Engineer: The target is a DUF1440 domain-containing protein from the Telluria group: MNQFFTVDANTRGTASTALLGAVAGAVGVWALDRVDWLMWNREDPRARAQTIRVRPGGEPPSHALVTKVEEFTGLNSTERQHDIAGNITHYSIGIAPAAGYALMRGKMPGNGVSRGALFGLSLFLMQDEALNSLGGLGAKPGAYPWQAHARGLIAHVVYGLTTEFVLNMMDRKKN

The starting minibinder is: MASFFEGSPKQQAKVFKELLIFEYKELKKEGLSDDEALQKAILRVLEMMEDAGNEKAAERFLDSL

Structure prediction before any mutation:
């Protein structure tokens, strides 16, 4: 009873907060991709080729998931259609956790910077270092060059910090 | 949620093209002729793809030539 009335007096509803988290997460994925692209372009060509070589089907997890869907459904997609679907999947995988983060971040210990960094780091460890390998969407972590791990870590911390920053900006505008 | 290039078929082809150029330049530094360096660089890229057992990546590389 009291939580409902107290929250509603100065706080967004659950759906509104999740929507703001989704927006912040989309910006976070955009920032992740920029950092990743910059690092990738400076990376040793042999390391980049090794990353592509060891992936199931030569694809990263988002596109490997699209491949599994295409195989299950019998859909034949063009290279462009496959890439678009993979990018939609890529953004969806970042947007959904950010909506959840927006709902939970007020209950997390620490300051905004530490929470954003922890969010990004936790997502990297769960998705890239565990779930993608266990789900057959990526190779075992040990098969990748160290540069892939370093790039992924840094890019996901940027994602988490960017998501938190955008959420803070939205909170300031409402105040 | 991996890098943008983890999901781009165009970027996969670019990766192997850039590797080819890199290997060619390294072989030229070792003193090989243009033709020898190119042939050997192509073989190195194809062997890397075959060692991974990744037919999709090999097809994308061949299509990019």

Analyst: All structures and binding outcomes here are computed, not measured.

Engineer: Binder Glu23, in the first helix, forms a salt bridge with target Arg46. Characterise the effect of E23K on binding.

Analyst: Predicted binding suffers, and the model cannot place the mutant reliably. Lysine probably turns attraction to Arg46 into repulsion.

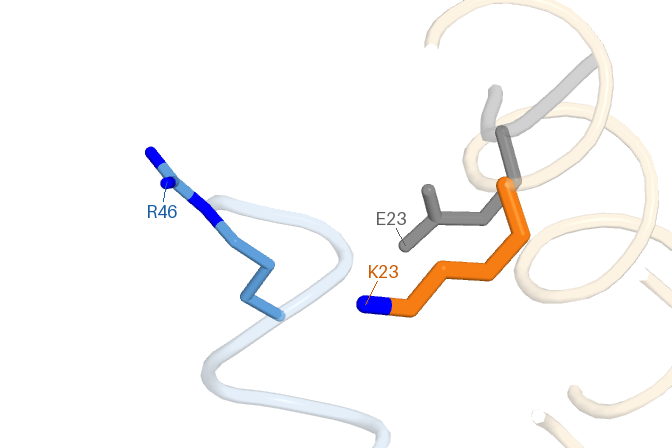
E23K beside target Arg46, with the old side chain gray, the new one orange and target residues blue. The close-ups each come from a single predicted structure, whose polar contacts are dashed; some don't hold up in repeat predictions, and the text doesn't count them.

Engineer: Binder Gly7 grazes target Pro60, Leu19 rests on target Pro45 and Arg46, and Met48 lies against target Ala49 and Arg53. Can G7S, L19T and M48V together be regarded as beneficial?

Analyst: No, they are predicted to be very detrimental, and no credible pose emerges. Threonine and valine are shorter and suit helices less well, while serine restricts a loop glycine's flexibility. Any could contribute.

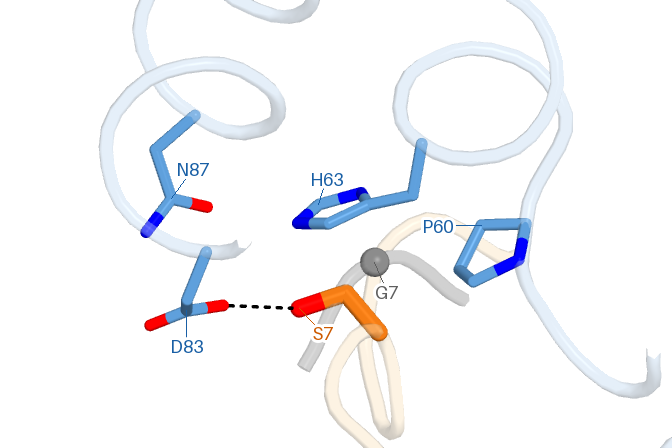
G7S with target Pro60, His63, Asp83 and Asn87.

Engineer: Binder loop residue Glu6 pairs with target Arg55, and Pro9, starting the first helix, touches target Glu79. Are E6Q and P9N likely to reinforce the interaction?

Analyst: Yes, it is likely reinforced, and this becomes the current lead. Gln6 hydrogen-bonds to target Asp36 and Arg55 and lies against Trp37 and Trp40. Asn9 makes a backbone hydrogen bond to Glu79. A neutral amide may suit the mixed charges around position 6, and replacing proline frees a backbone NH, but neither mutation is tested alone.

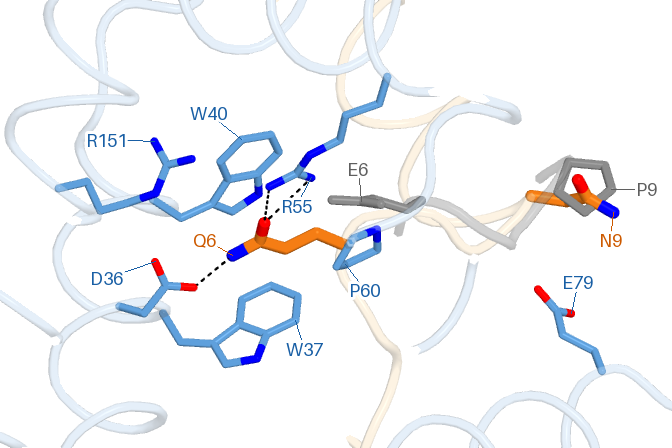
E6Q and P9N, with the binders superimposed, among target Asp36, Trp37, Trp40, Arg55 and Glu79.

Engineer: Consider F4A with L19F. Binder Phe4 brushes target Trp37, and Leu19 sits on target Pro45 and Arg46. Does the pair raise, lower or preserve binding?

Analyst: It lowers predicted binding. Ala4 only skims target Asp83, while Phe19 meets Arg46 and Ala49. Losing the ring at position 4 may be the cost, though the effects cannot be separated.

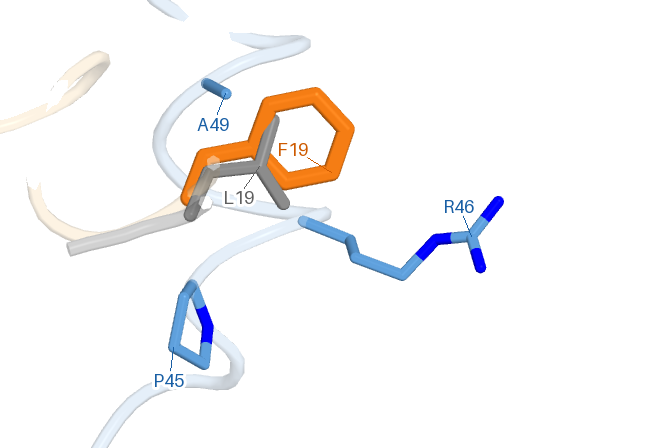
L19F with target Pro45, Arg46 and Ala49.

Engineer: Binder Gln11 leans on target Trp37. True or false: Q11M strengthens binding.

Analyst: False; predicted binding gets weaker. Met11 hardly reaches Trp37, although binder Met1 gains contacts elsewhere. A polar tip may suit this spot better than a hydrophobic one.

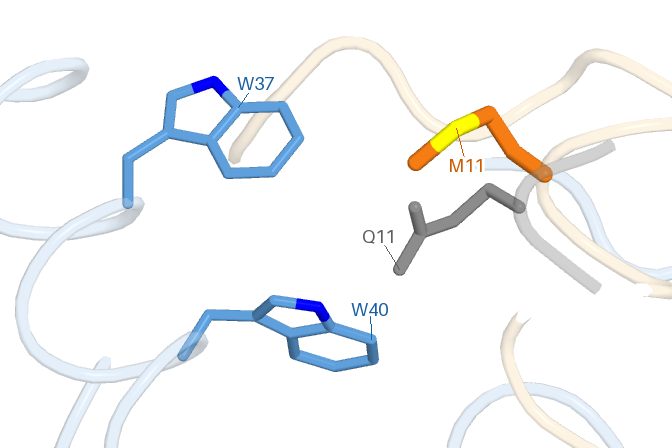
Q11M near target Trp37 and Trp40.

Engineer: Binder Glu18 forms a salt bridge with target Arg48. Would the E18L mutant outcompete the current lead?

Analyst: No, it is predicted to lose. Leu18 only grazes target Pro45 and Arg48, which probably cannot repay the lost charge pairing.

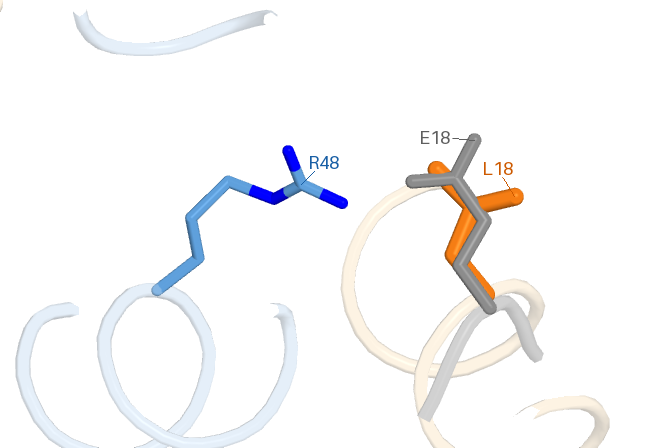
E18L beside target Arg48.

Engineer: Binder Gly7 lightly touches the target's Gly58 to Pro60 loop, Ser8 brushes target Glu79, and Leu19 covers target Pro45 and Arg46. Characterise the combined effect of G7L, S8N and L19W.

Analyst: Predicted binding suffers badly, with no dependable pose. Leucine or tryptophan may crowd the interface. Both mutants that replace Gly7 fare very poorly, but both also change Leu19, so the cause stays open.

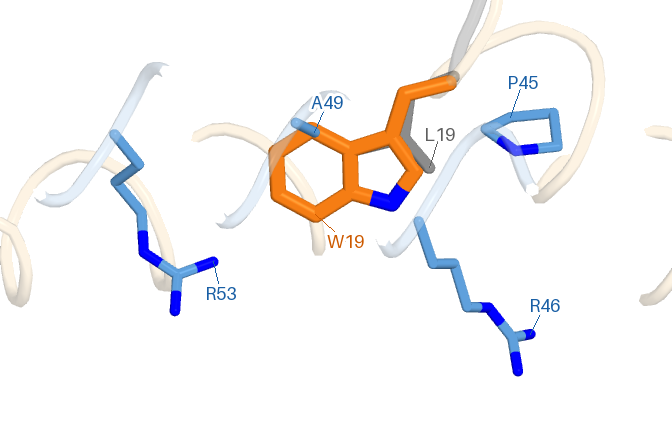
L19W with target Pro45, Arg46, Ala49 and Arg53.

Engineer: Binder Val15 nestles among target Arg48, Ala49 and Ile52. Can V15D be regarded as beneficial?

Analyst: No, it is predicted to be detrimental. The binder shifts, and Asp15 hydrogen-bonds to target Trp40 and keeps Ile52, but loses Arg48 and Ala49. Shielding a charge from water in this largely nonpolar patch probably costs more than the bond returns.

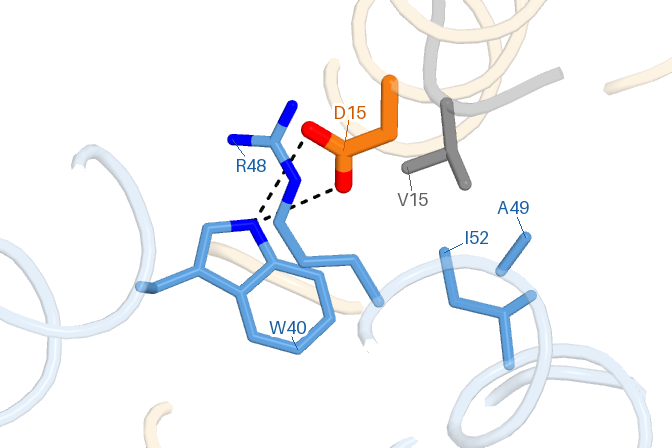
V15D among target Trp40, Arg48, Ala49 and Ile52.

Engineer: Binder Glu23 pairs with target Arg46, which Glu26 just reaches. Are E23R and E26K likely to reinforce the interaction?

Analyst: No, it is likely undermined severely, and the model finds no convincing pose. As with E23K, positive charge near Arg46 is the probable trouble.

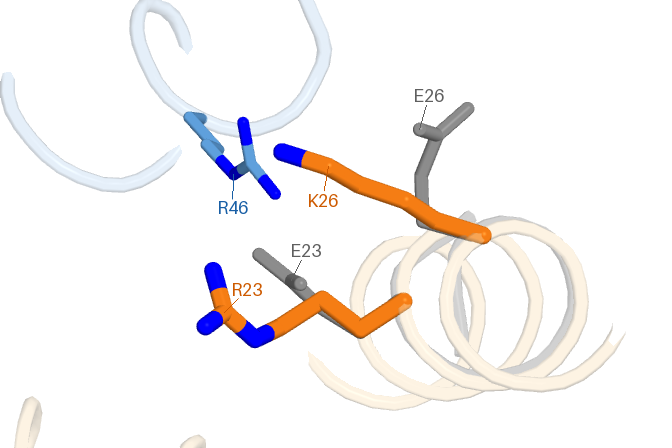
E23R and E26K, superimposed on the earlier pose, near target Arg46.

Engineer: Consider Q12K. Binder Gln12 lies against target Ile52 and Gly58 and hydrogen-bonds to the Gly57 backbone. Does it raise, lower or preserve binding?

Analyst: It roughly preserves predicted binding, so Gln12 stays. Lys12 keeps the packing and bonds to the Gly58 backbone instead. A long side chain ending in a hydrogen-bond donor seems sufficient.

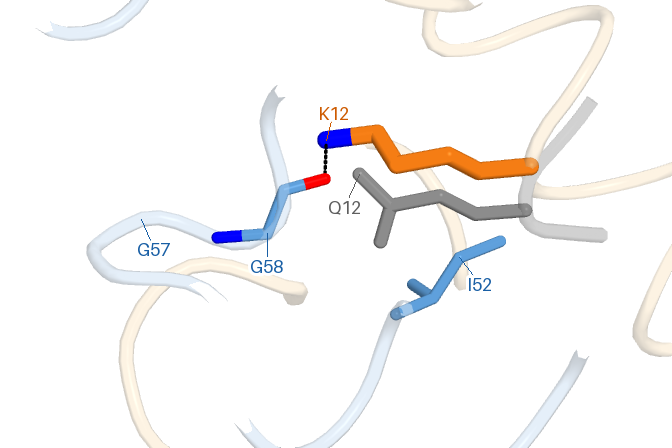
Q12K with target Ile52, Gly57 and Gly58.

Engineer: Binder Arg60, in the third helix, has no stable target contact in the current lead. True or false: R60Y strengthens binding.

Analyst: True, predicted binding improves greatly, and this becomes the current lead. Tyr60 lies against target Glu79 and hydrogen-bonds to it. The rigid ring may hold that contact more steadily than a flexible arginine.

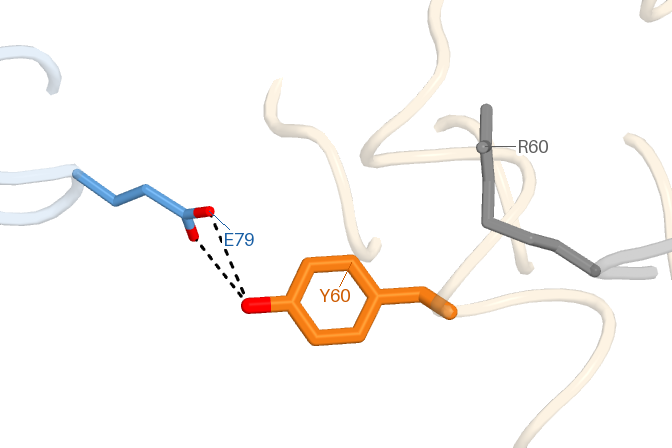
R60Y, with the binders superimposed, beside target Glu79.

Engineer: Binder Gln6 bonds to target Asp36 and touches Trp37 and Trp40, while Tyr60 holds target Glu79. Would a mutant with Q6R and Y60F outcompete the current lead?

Analyst: No, it is expected to lose. The pose moves, Arg6 merely brushes target Arg55, and Phe60 has no lasting contact. Binder Asn9 also loses its bond to Glu79. Removing the hydroxyl and putting like charges together could both contribute.

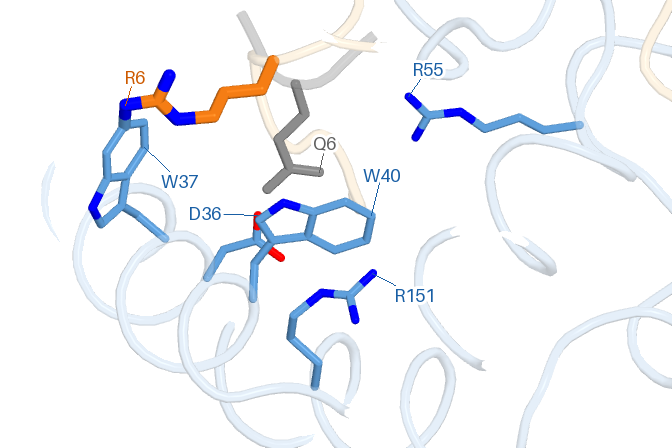
Q6R with target Asp36, Trp37, Trp40, Arg55 and Arg151.

Engineer: Binder Leu19 now touches target Pro45, Arg46 and Ala49. Characterise the effect of L19E.

Analyst: Predicted binding suffers. Glu19 forms a salt bridge with Arg46 and still touches Ala49, but the binder shifts, and both it and binder Phe22 lose Pro45. Nonpolar coverage seems more valuable here than another charge pair.

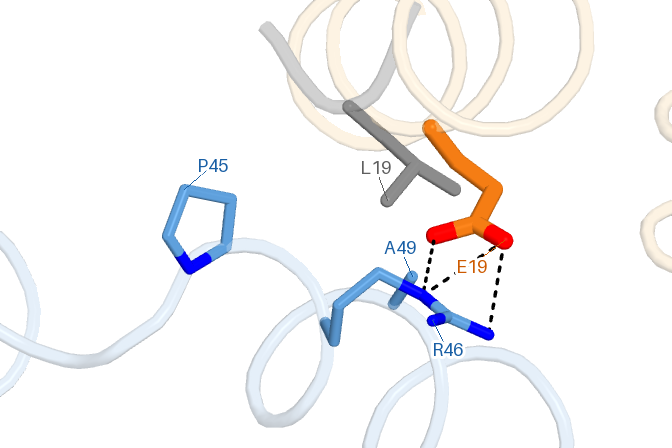
L19E with target Pro45, Arg46 and Ala49.

Engineer: Binder Gln11 rests on target Trp37, Leu19 on target Pro45, Arg46 and Ala49, and Met48 on target Ala49 and Arg53. Can Q11E, L19F and M48Y together be regarded as beneficial?

Analyst: Yes, they are predicted to be beneficial, and all three enter the current lead. Glu11 keeps Trp37 and hydrogen-bonds to target Trp40. Phe19 meets Arg46 and Ala49, and Tyr48 retains methionine's partners. In the shifted pose, binder Glu47 pairs with target Arg53, and binder Ala52 touches target Ile52 and makes a backbone bond to Gly57. Aromatic rings often sit well against arginines, but no single mutation can take the credit, and L19F also appears in an earlier, losing pair.

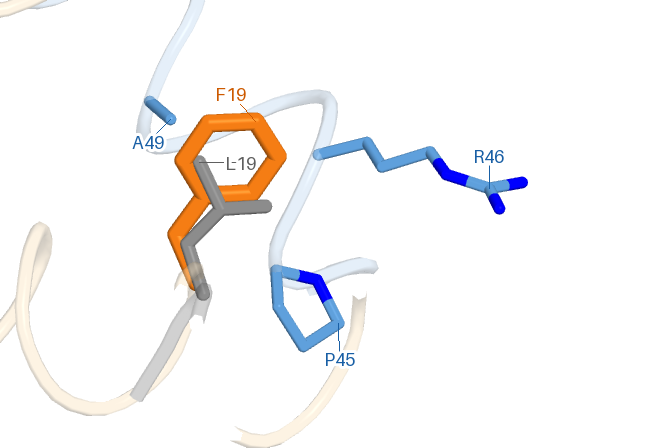
L19F beside target Pro45, Arg46 and Ala49.

Engineer: Binder Glu11 touches target Trp37 and bonds to Trp40, while Val15 contacts target Trp40, Arg48, Ala49 and Ile52. Are E11Q and V15T likely to reinforce the interaction?

Analyst: No, it is likely left about as it is, so neither is kept. The pose shifts, with Gln11 keeping only Trp37 and Thr15 keeping Arg48 and Ile52. Threonine's valine-like shape may explain why it seems tolerated where aspartate is not. The bond from position 11 to Trp40 may be dispensable, or offset by new contacts elsewhere.

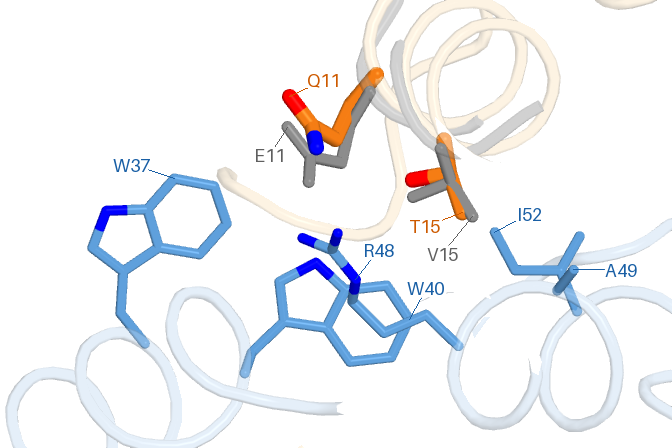
V15T and E11Q with target Trp37, Trp40, Arg48, Ala49 and Ile52.

Engineer: Consider F4A with F16L. Binder Phe4 now rests on target His90, and Phe16 on target Ile52. Does the pair raise, lower or preserve binding?

Analyst: It sharply lowers predicted binding. Ala4 only skims target Asp33 and His90, Leu16 makes no consistent contact, and binder Ala52 loses target Ile52 too. The smaller side chains probably leave gaps, though their shares are unknown.

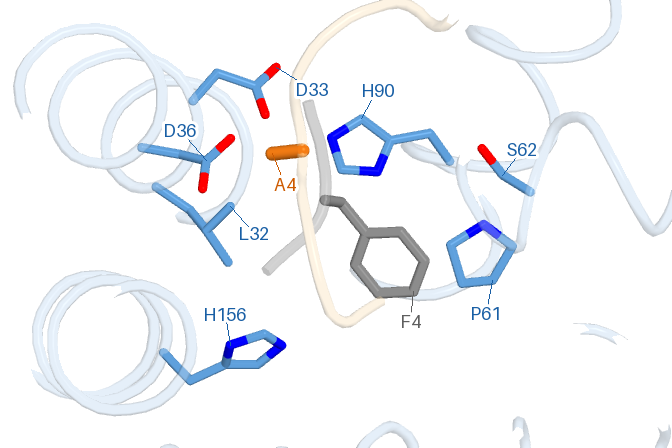
F4A with target Leu32, Asp33, Asp36, His90 and neighbouring residues.

Engineer: Binder Ala2 grazes target Ala148, Arg151 and Gly152, Phe16 touches target Ile52, and Phe22 covers target Pro45 and Arg46. True or false: A2G, F16L and F22H together strengthen binding.

Analyst: False; predicted binding gets weaker. Gly2 drifts to faint contacts with target Asp33, Asp36, Pro60 and His90. His22 keeps phenylalanine's partners, while Leu16 again loses Ile52. That recurring loss makes F16L a suspect, without isolating it.

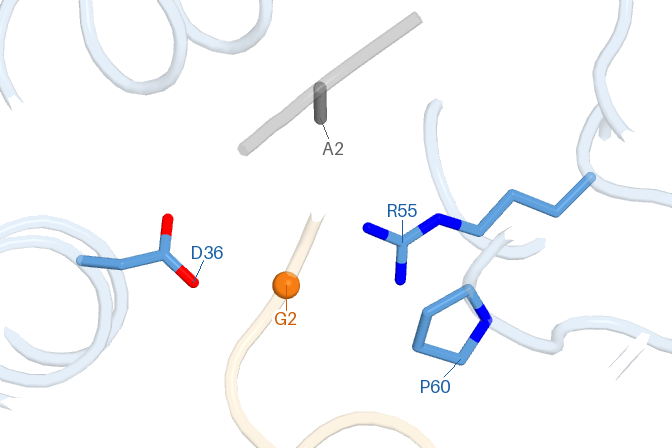
A2G, with the binders superimposed, near target Asp36, Arg55 and Pro60.

Engineer: Which design comes out best overall?

Analyst: The one carrying E6Q, P9N, Q11E, L19F, M48Y and R60Y, which has a confidently modelled interface and is predicted to bind far better than the start: MASFFQGSNKEQAKVFKEFLIFEYKELKKEGLSDDEALQKAILRVLEYMEDAGNEKAAEYFLDSL

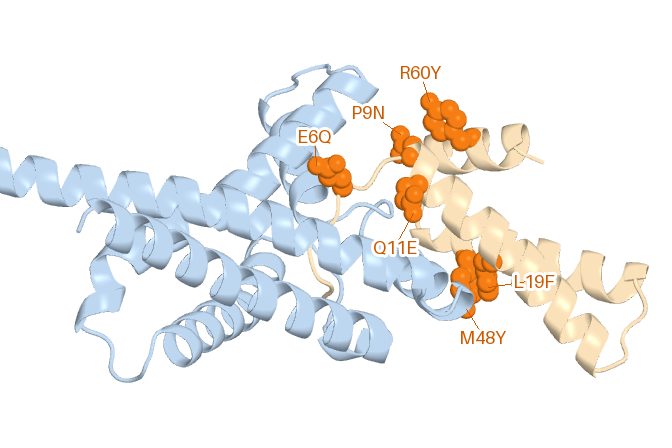
The final complex, with the target pale blue, the binder pale orange and side chains that differ from the start as orange spheres.

Engineer: What does this target want from a binder?

Analyst: The predictions favor acidic residues facing its arginines: binder Glu18 for Arg48 and Glu23 for Arg46, with Glu47 and Asp51 also modelled against Arg53. They favor tyrosine at binder position 60 against target Glu79, the clearest gain from a single mutation.

Along the target's helical stretch from Pro45 to Arg53, they favor a small uncharged residue at binder position 15 and nonpolar or aromatic bulk at 16, 19, 22 and 48. Polar side chains suit binder positions 6 and 11, by the target's tryptophans, and 9, by Glu79. A long donor at 12 reaches the target's loop backbone.

They disfavor positive charge at binder position 23, acids at 15 or 19, leucine at 18 and methionine at 11. Shrinking binder Phe4 or Phe16, or replacing Gly7, also looks risky, though that evidence comes only from combined mutations.